User: What chemical problem does this site on the DUF4262 domain-containing protein from Micrococcaceae pose for a 78-residue minibinder?

Target sequence: MYGNAVQFIENPDPTKTFGYTVGLTAHGHPEFLVRGLDMVTTCELLNPLAQRVIATGEIFGHQHTAHYLGQQLLYFMRIPDADAHLLEAVVRYGTAMTALEIHIIDSWPPPPELLAEAARRDGTGCGSDTSWWGRPSAN

Starting binder: MKYRKFTEKESELIDEIVELALDNPKVSIFNKRYSGYFSISAPNGESLSLRKSEDESFEEHFKKAKKLGKDFIKKINQ

Predicted structure:
Amino acid sequence: MYGNAVQFIENPDPTKTFGYTVGLTAHGHPEFLVRGLDMVTTCELLNPLAQRVIATGEIFGHQHTAHYLGQQLLYFMRIPDADAHLLEAVVRYGTAMTALEIHIIDSWPPPPELLAEAARRDGTGCGSDTSWWGRPSAN
Amino acid sequence: MKYRKFTEKESELIDEIVELALDNPKVSIFNKRYSGYFSISAPNGESLSLRKSEDESFEEHFKKAKKLGKDFIKKINQ
């Protein structure tokens, strides 16, 4: 029940380390991206989510939630400049590739700063300020 | 660990490694870009991993990862 790749992109600042899926675009779904987690947690988060999309056709979108571990939830947000970051996915799917960033939250509602960021990403096709991505070459 | 832009050949090998998972829905591939770690797994719980040694190049590592991935997929598809 697999059929995806996960790219893990290390950074000297651990909060800017991220992992992302490659393969969900072929199923008509955004790729997933998560930041600031270690390798094991990234795998254990992304692979089951990818299987839910691929095997069951589940659809996730901007500002959706999903159950995670215990009382924790996942909160999904559109990534405005996905093609600048998910480079292996861009190679395969071009600029039509889209992506969702995943945040682990303790309960509903998400922290106010996260809600504010999600609101800034709502309806933008042209570049929310995403300087929090860190600079370049997130190959 | 060194953070640099990969050469065209290194990028091509990474692309080929990713293609293994996309062409074979029974497997999932994981690749750590800058520390040289590859793993491949199947739903039956089988998996293998490969860590780049310090004395080999990334090109050598990715070539090994690609071969191991192909052999793993062949075994799983039996």

Model: The site combines an exposed strand, which needs backbone hydrogen-bond partners, with hydrophobic patches and charges of both signs. The starting binder pairs its first strand with the target's N4, V6 and F8. Its first helix lies near the target's acidic E88 and basic R92, and a loop meets the target's E10. All structures and binding effects here are computed estimates that would need experimental confirmation.

User: What does N31->Q do in the binder's first strand?

Model: It is predicted to strengthen binding. Both amides hydrogen-bond to the target's Q7, and the backbone stays paired with target V6 and F8. Binder R33 also gains a hydrogen bond to Q7, so the extra methylene may allow a better polar network. This variant becomes the working design.

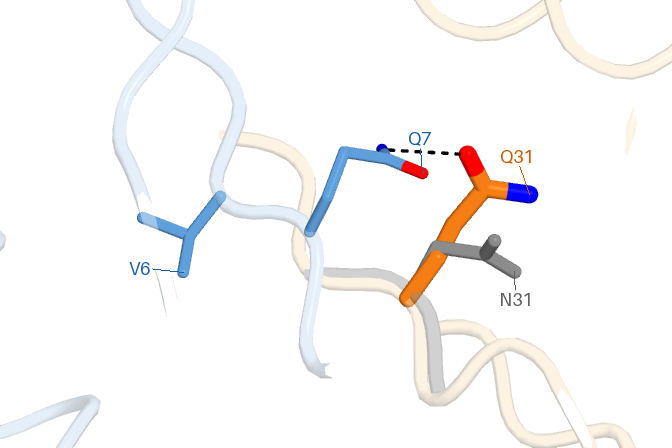
N31->Q beside target V6 and Q7, with the old side chain gray, the new one orange and target residues blue. Here and below, any dashes link polar atoms that lie close in one sampled model; the discussion ignores those that don't recur across predictions.

User: And next door, F30->W?

Model: That variant is expected to be a weaker binder. Phenylalanine sits against the target's V6, F8, M39 and C43, whereas tryptophan loses F8 here. The larger ring probably fits this hydrophobic patch less well, and F30 stays.

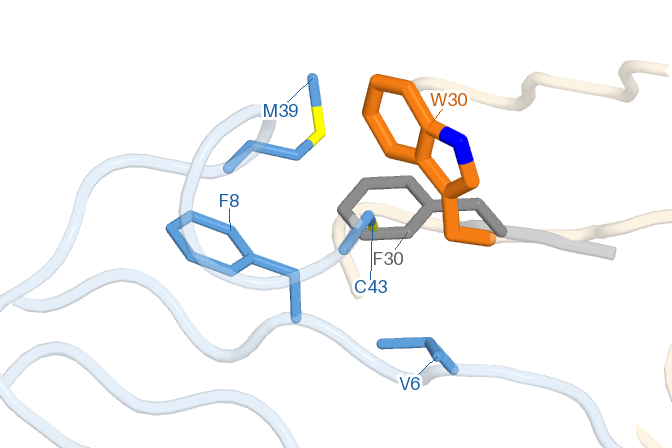
F30->W among target V6, F8, M39 and C43.

User: How about I29->L, on the same strand?

Model: The modelled interface is about as good as before. Leucine touches the target's A5 and keeps the backbone bond to V6, but the one to N4 goes, as does binder R33's bond to target Q7. These changes may offset each other. I29 is kept.

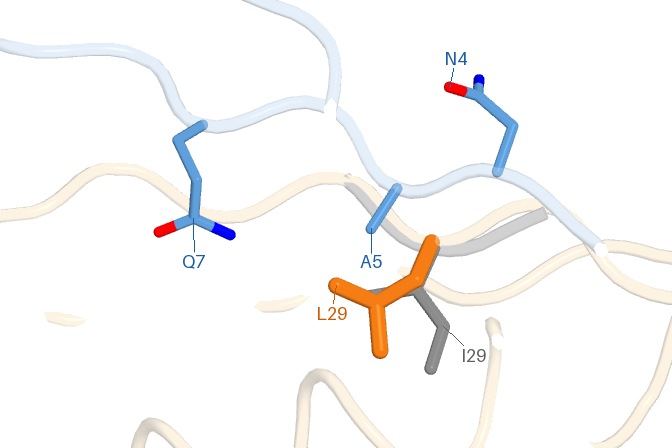
I29->L near target N4, A5 and Q7.

User: What about a ring there, I29->Y?

Model: It scores far below the working design. Tyrosine makes the same direct contacts as leucine, but the binder's helix suffers: I14, V18 and A21 lose touch with target E88, V22 and A5, respectively. The bulky ring may be pushing that helix away, so isoleucine remains.

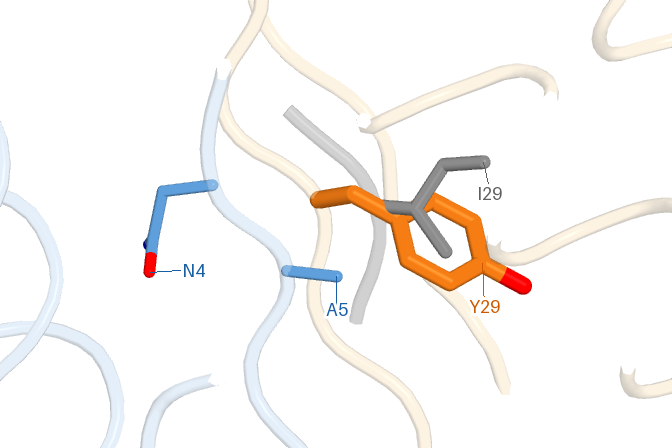
I29->Y beside target N4 and A5.

User: What happens with S28->P, early in that strand?

Model: The modelled interface deteriorates sharply. Serine hydrogen-bonds to the target's N47, while proline only grazes N4 and N47. Binder R33 also loses its backbone bond to target E10. Proline lacks a hydroxyl and a backbone NH, and its rigid ring may distort the strand. The swap is dropped.

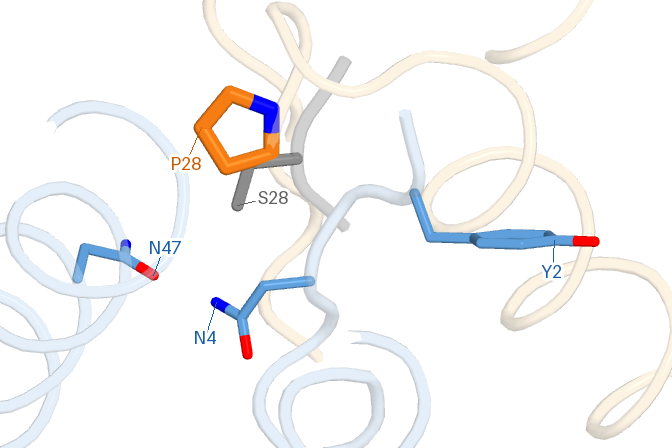
S28->P near target Y2, N4 and N47.

User: Back at position 31, what does Q31->F do?

Model: This variant is less likely to bind, by the model. The backbone pairing survives, but phenylalanine can only rest against the target's Q7, which loses its hydrogen bonds to both binder Q31 and R33. A nonpolar ring seems a poor partner for that amide, and glutamine stays.

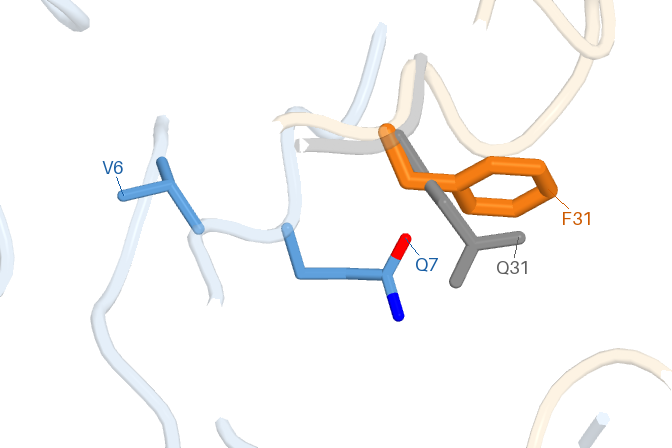
Q31->F beside target V6 and Q7.

User: In the binder's first helix, how does E19->D fare?

Model: The modelled interface improves. Glutamate both lies against the target's R92 and forms a salt bridge with it. Aspartate keeps just the salt bridge, while binder V18 gains contact with target E88. The shorter acid may hold the charge pair with less flexibility to give up. D19 joins the working design.

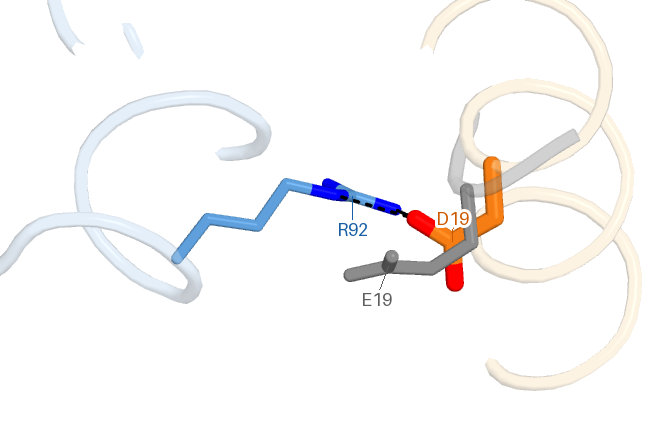
E19->D facing target R92.

User: What if D15->E in the helix is combined with S28->P, Q31->M and K32->R in the strand?

Model: Together they are predicted to weaken binding greatly. R32 gains a salt bridge with the target's E10, but binder R33 and Y34 lose their backbone bonds to it. M31 gives up the hydrogen bond to target Q7, and E15 loses the salt bridge to target R92. Proline is a suspect, given its result alone, but the blame cannot be divided. None is kept.

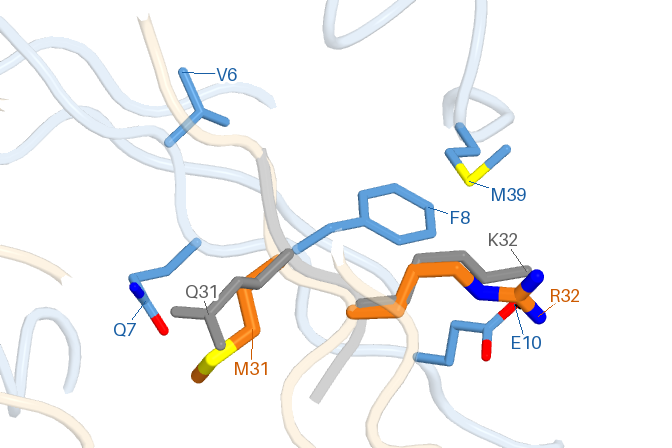
Q31->M and K32->R near target V6, Q7, F8, E10 and M39.

User: What about returning to asparagine, Q31->N?

Model: The result is expected to be a much weaker binder. Asparagine still hydrogen-bonds to the target's Q7 and pairs with V6 and F8, so the contacts do not explain the drop. It does agree with the earlier comparison of these amides, and Q31 is retained.

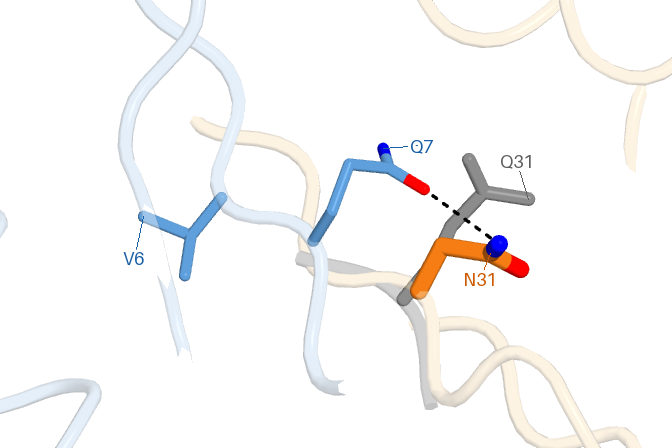
Q31->N beside target V6 and Q7.

User: One step along the strand, what does K32->H do?

Model: It scores below the working design. Like lysine, histidine touches the target's F8, E10 and M39, and it adds a hydrogen bond to E10. However, binder R33 loses its backbone bond to E10, and binder I14 and V18 leave target E88. The stiff ring may disturb how its neighbours sit. It is not adopted.

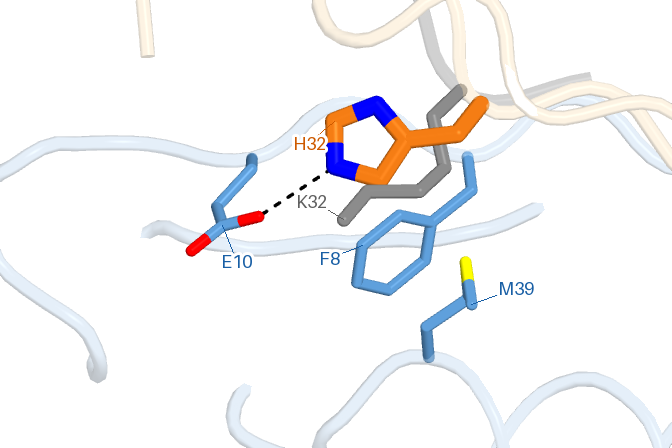
K32->H among target F8, E10 and M39.

User: And P25->F, in the loop before that strand?

Model: By the model, this variant is far less likely to bind. Proline rests against the target's M1, but with phenylalanine the binder cannot be placed reliably, so there are no new contacts to interpret. Proline's rigidity may help shape the turn from helix to strand. P25 stays.

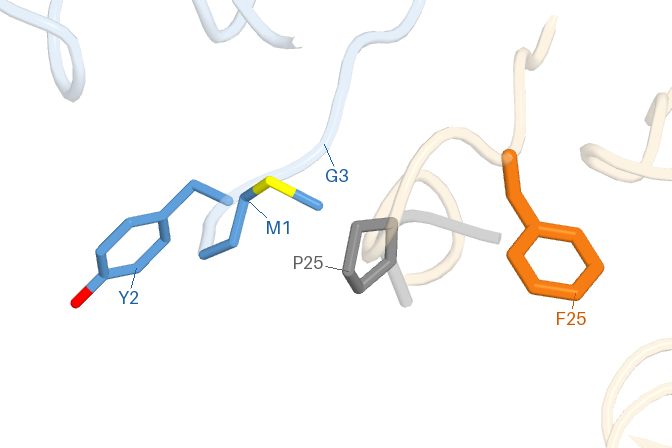
P25->F laid onto the earlier design's pose, near target M1, Y2 and G3.

User: How does trimming the strand's lysine, K32->A, turn out?

Model: The variant is expected to be a stronger binder. Alanine keeps contact with the target's F8 and gives up E10 and M39. Meanwhile, binder F30 reaches target T42, and binder Y34 settles against E10. Considering histidine's result too, a small side chain may leave the neighbours more room to fit. A32 enters the working design.

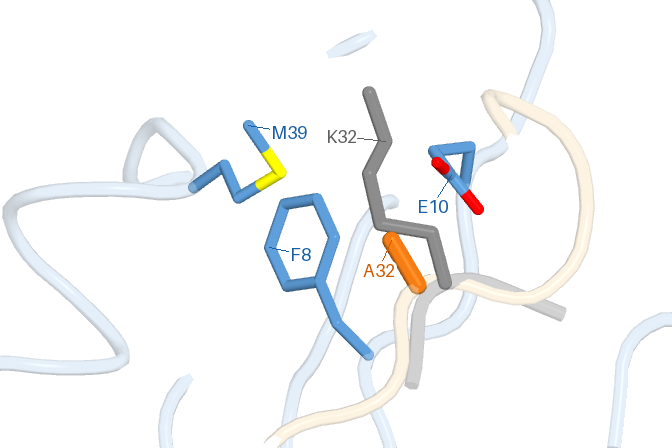
K32->A near target F8, E10 and M39.

User: What about G69->A in the binder's second helix?

Model: It scores level with the working design. Neither residue makes lasting contact with the target. Elsewhere, binder L22 gains contacts with target Y2 and N4 while binder P25 loses target M1, with no clear net effect. Glycine remains.

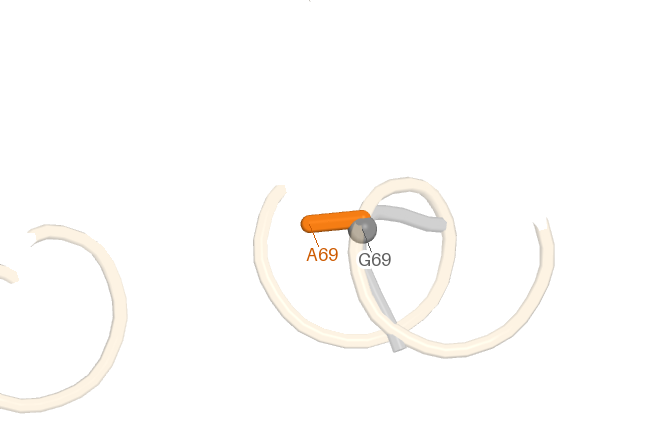
G69->A, with no target residue close enough to be drawn.

User: Suppose the binder takes D15->E and F30->W along with two loop swaps, M1->A and Y34->A?

Model: The modelled interface deteriorates. A1 loses the methionine's contact with target E10, although A34 still touches E10 and keeps its backbone bond. E15 stays near the like charge of target E88, and W30 touches the same residues as phenylalanine, this time including F8. Tryptophan's earlier result suggests it contributes, but no swap is isolated here. The set is discarded.

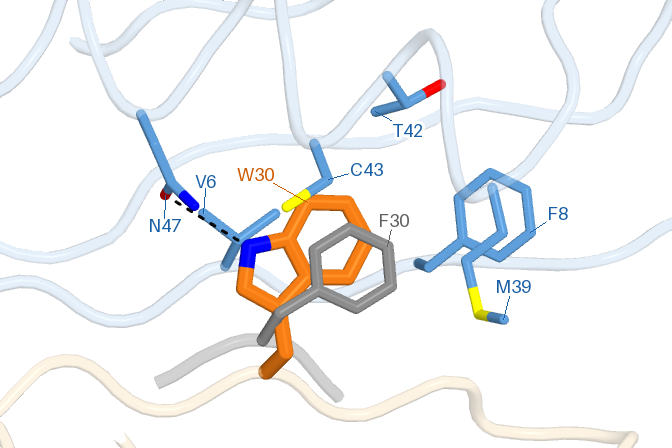
F30->W among target V6, F8, M39, T42, C43 and N47.

User: What about D15->S and V18->L in the first helix, S39->M in the second strand and I76->V in the second helix?

Model: This combination is predicted to strengthen binding. S15 removes a negative charge near the target's E88 and adds a hydrogen bond to R92 alongside the existing backbone one. L18 trades target V22 and R92 for A5 while keeping E88, and binder L22 gains target N4 and R92. The binder's new M39 only brushes target C43, and position 76 stays off the interface. The helix swaps near E88 offer a plausible explanation, but none can be credited alone. All four are carried forward.

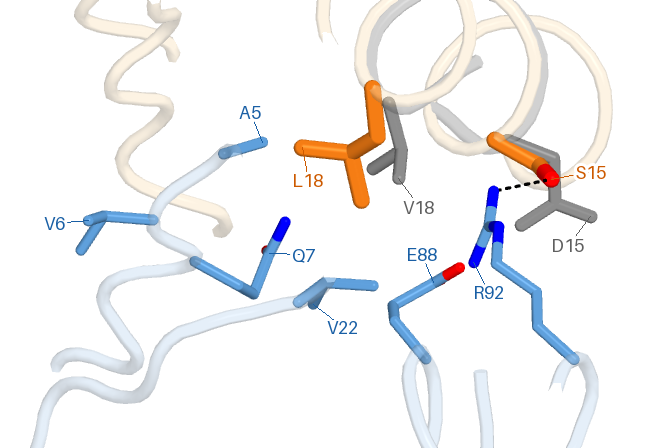
V18->L and D15->S near target A5, Q7, V22, E88 and R92.

User: Further along the first helix, what does L22->T do?

Model: Predicted binding is essentially unchanged. Threonine keeps contact with the target's V22 but loses N4, R92 and the backbone bond to G3. Binder I29 regains its backbone bond to target N4, which may compensate. The working design keeps leucine.

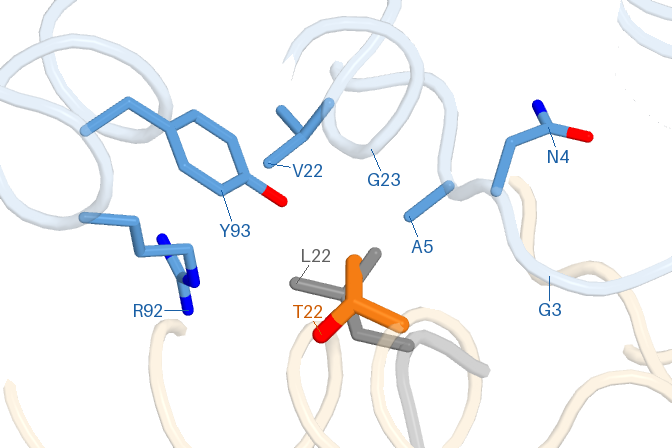
L22->T near target G3, N4, V22 and R92.

User: And an acid in that helix, L18->D?

Model: It is about as likely to bind, by the model. Aspartate still touches the target's A5 and hydrogen-bonds to Q7, while binder Q31 loses its bond to Q7. It also brings a like charge near target E88. New backbone bonds from binder P25 and I29 to target G3 and N4 may balance this and the loss of binder L22's bond to G3. L18 stays.

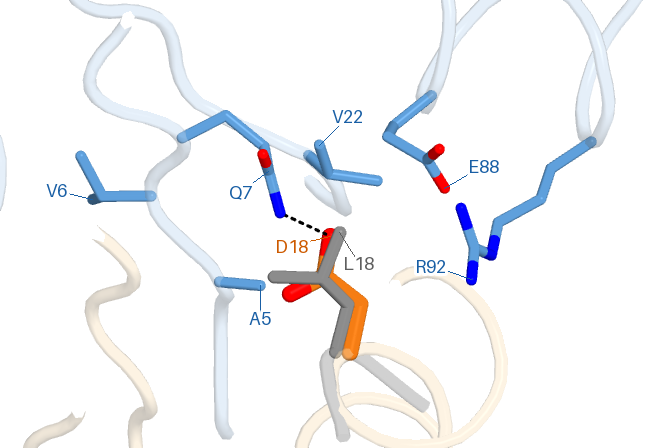
L18->D near target A5, Q7, E88 and R92.

User: Which design comes out best overall?

Model: The one carrying D15->S, V18->L, E19->D, N31->Q, K32->A, S39->M and I76->V. It is expected to be a much stronger binder than the start, and its interface is predicted with confidence.

Final binder: MKYRKFTEKESELISEILDLALDNPKVSIFQARYSGYFMISAPNGESLSLRKSEDESFEEHFKKAKKLGKDFIKKVNQ

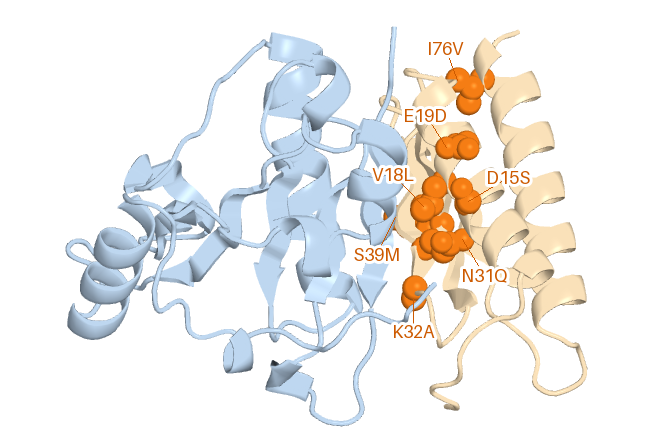
The whole final complex, with the target pale blue, the binder pale orange and side chains that differ from the start as orange spheres.

User: So what does this target want from a binder?

Model: The predictions favor a strand whose backbone, at binder positions 29, 31 and 33, pairs with the target's V6 and F8. Along it, they favor an aliphatic residue at 29, phenylalanine at 30 for the patch formed by target V6, F8, M39 and C43, glutamine at 31 facing target Q7, and a small alanine at 32. The following loop, binder R33 to S35, holds target E10 through hydrogen bonds, and R33 forms a salt bridge with target E88. Those loop contacts are present from the start, though no single swap tests them.

On the binder's helix, the predictions favor a short acid at 19 for target R92. Serine at 15 and leucine at 18 are supported only as part of a group, and positions 18 and 22 each tolerate the polar replacement tried.

They disfavor tyrosine at 29, tryptophan at 30, phenylalanine or asparagine at 31, histidine at 32, proline at 28 and phenylalanine in place of P25. Around this strand, predicted binding seems to depend more on a side chain's fit than on adding bulk or contacts.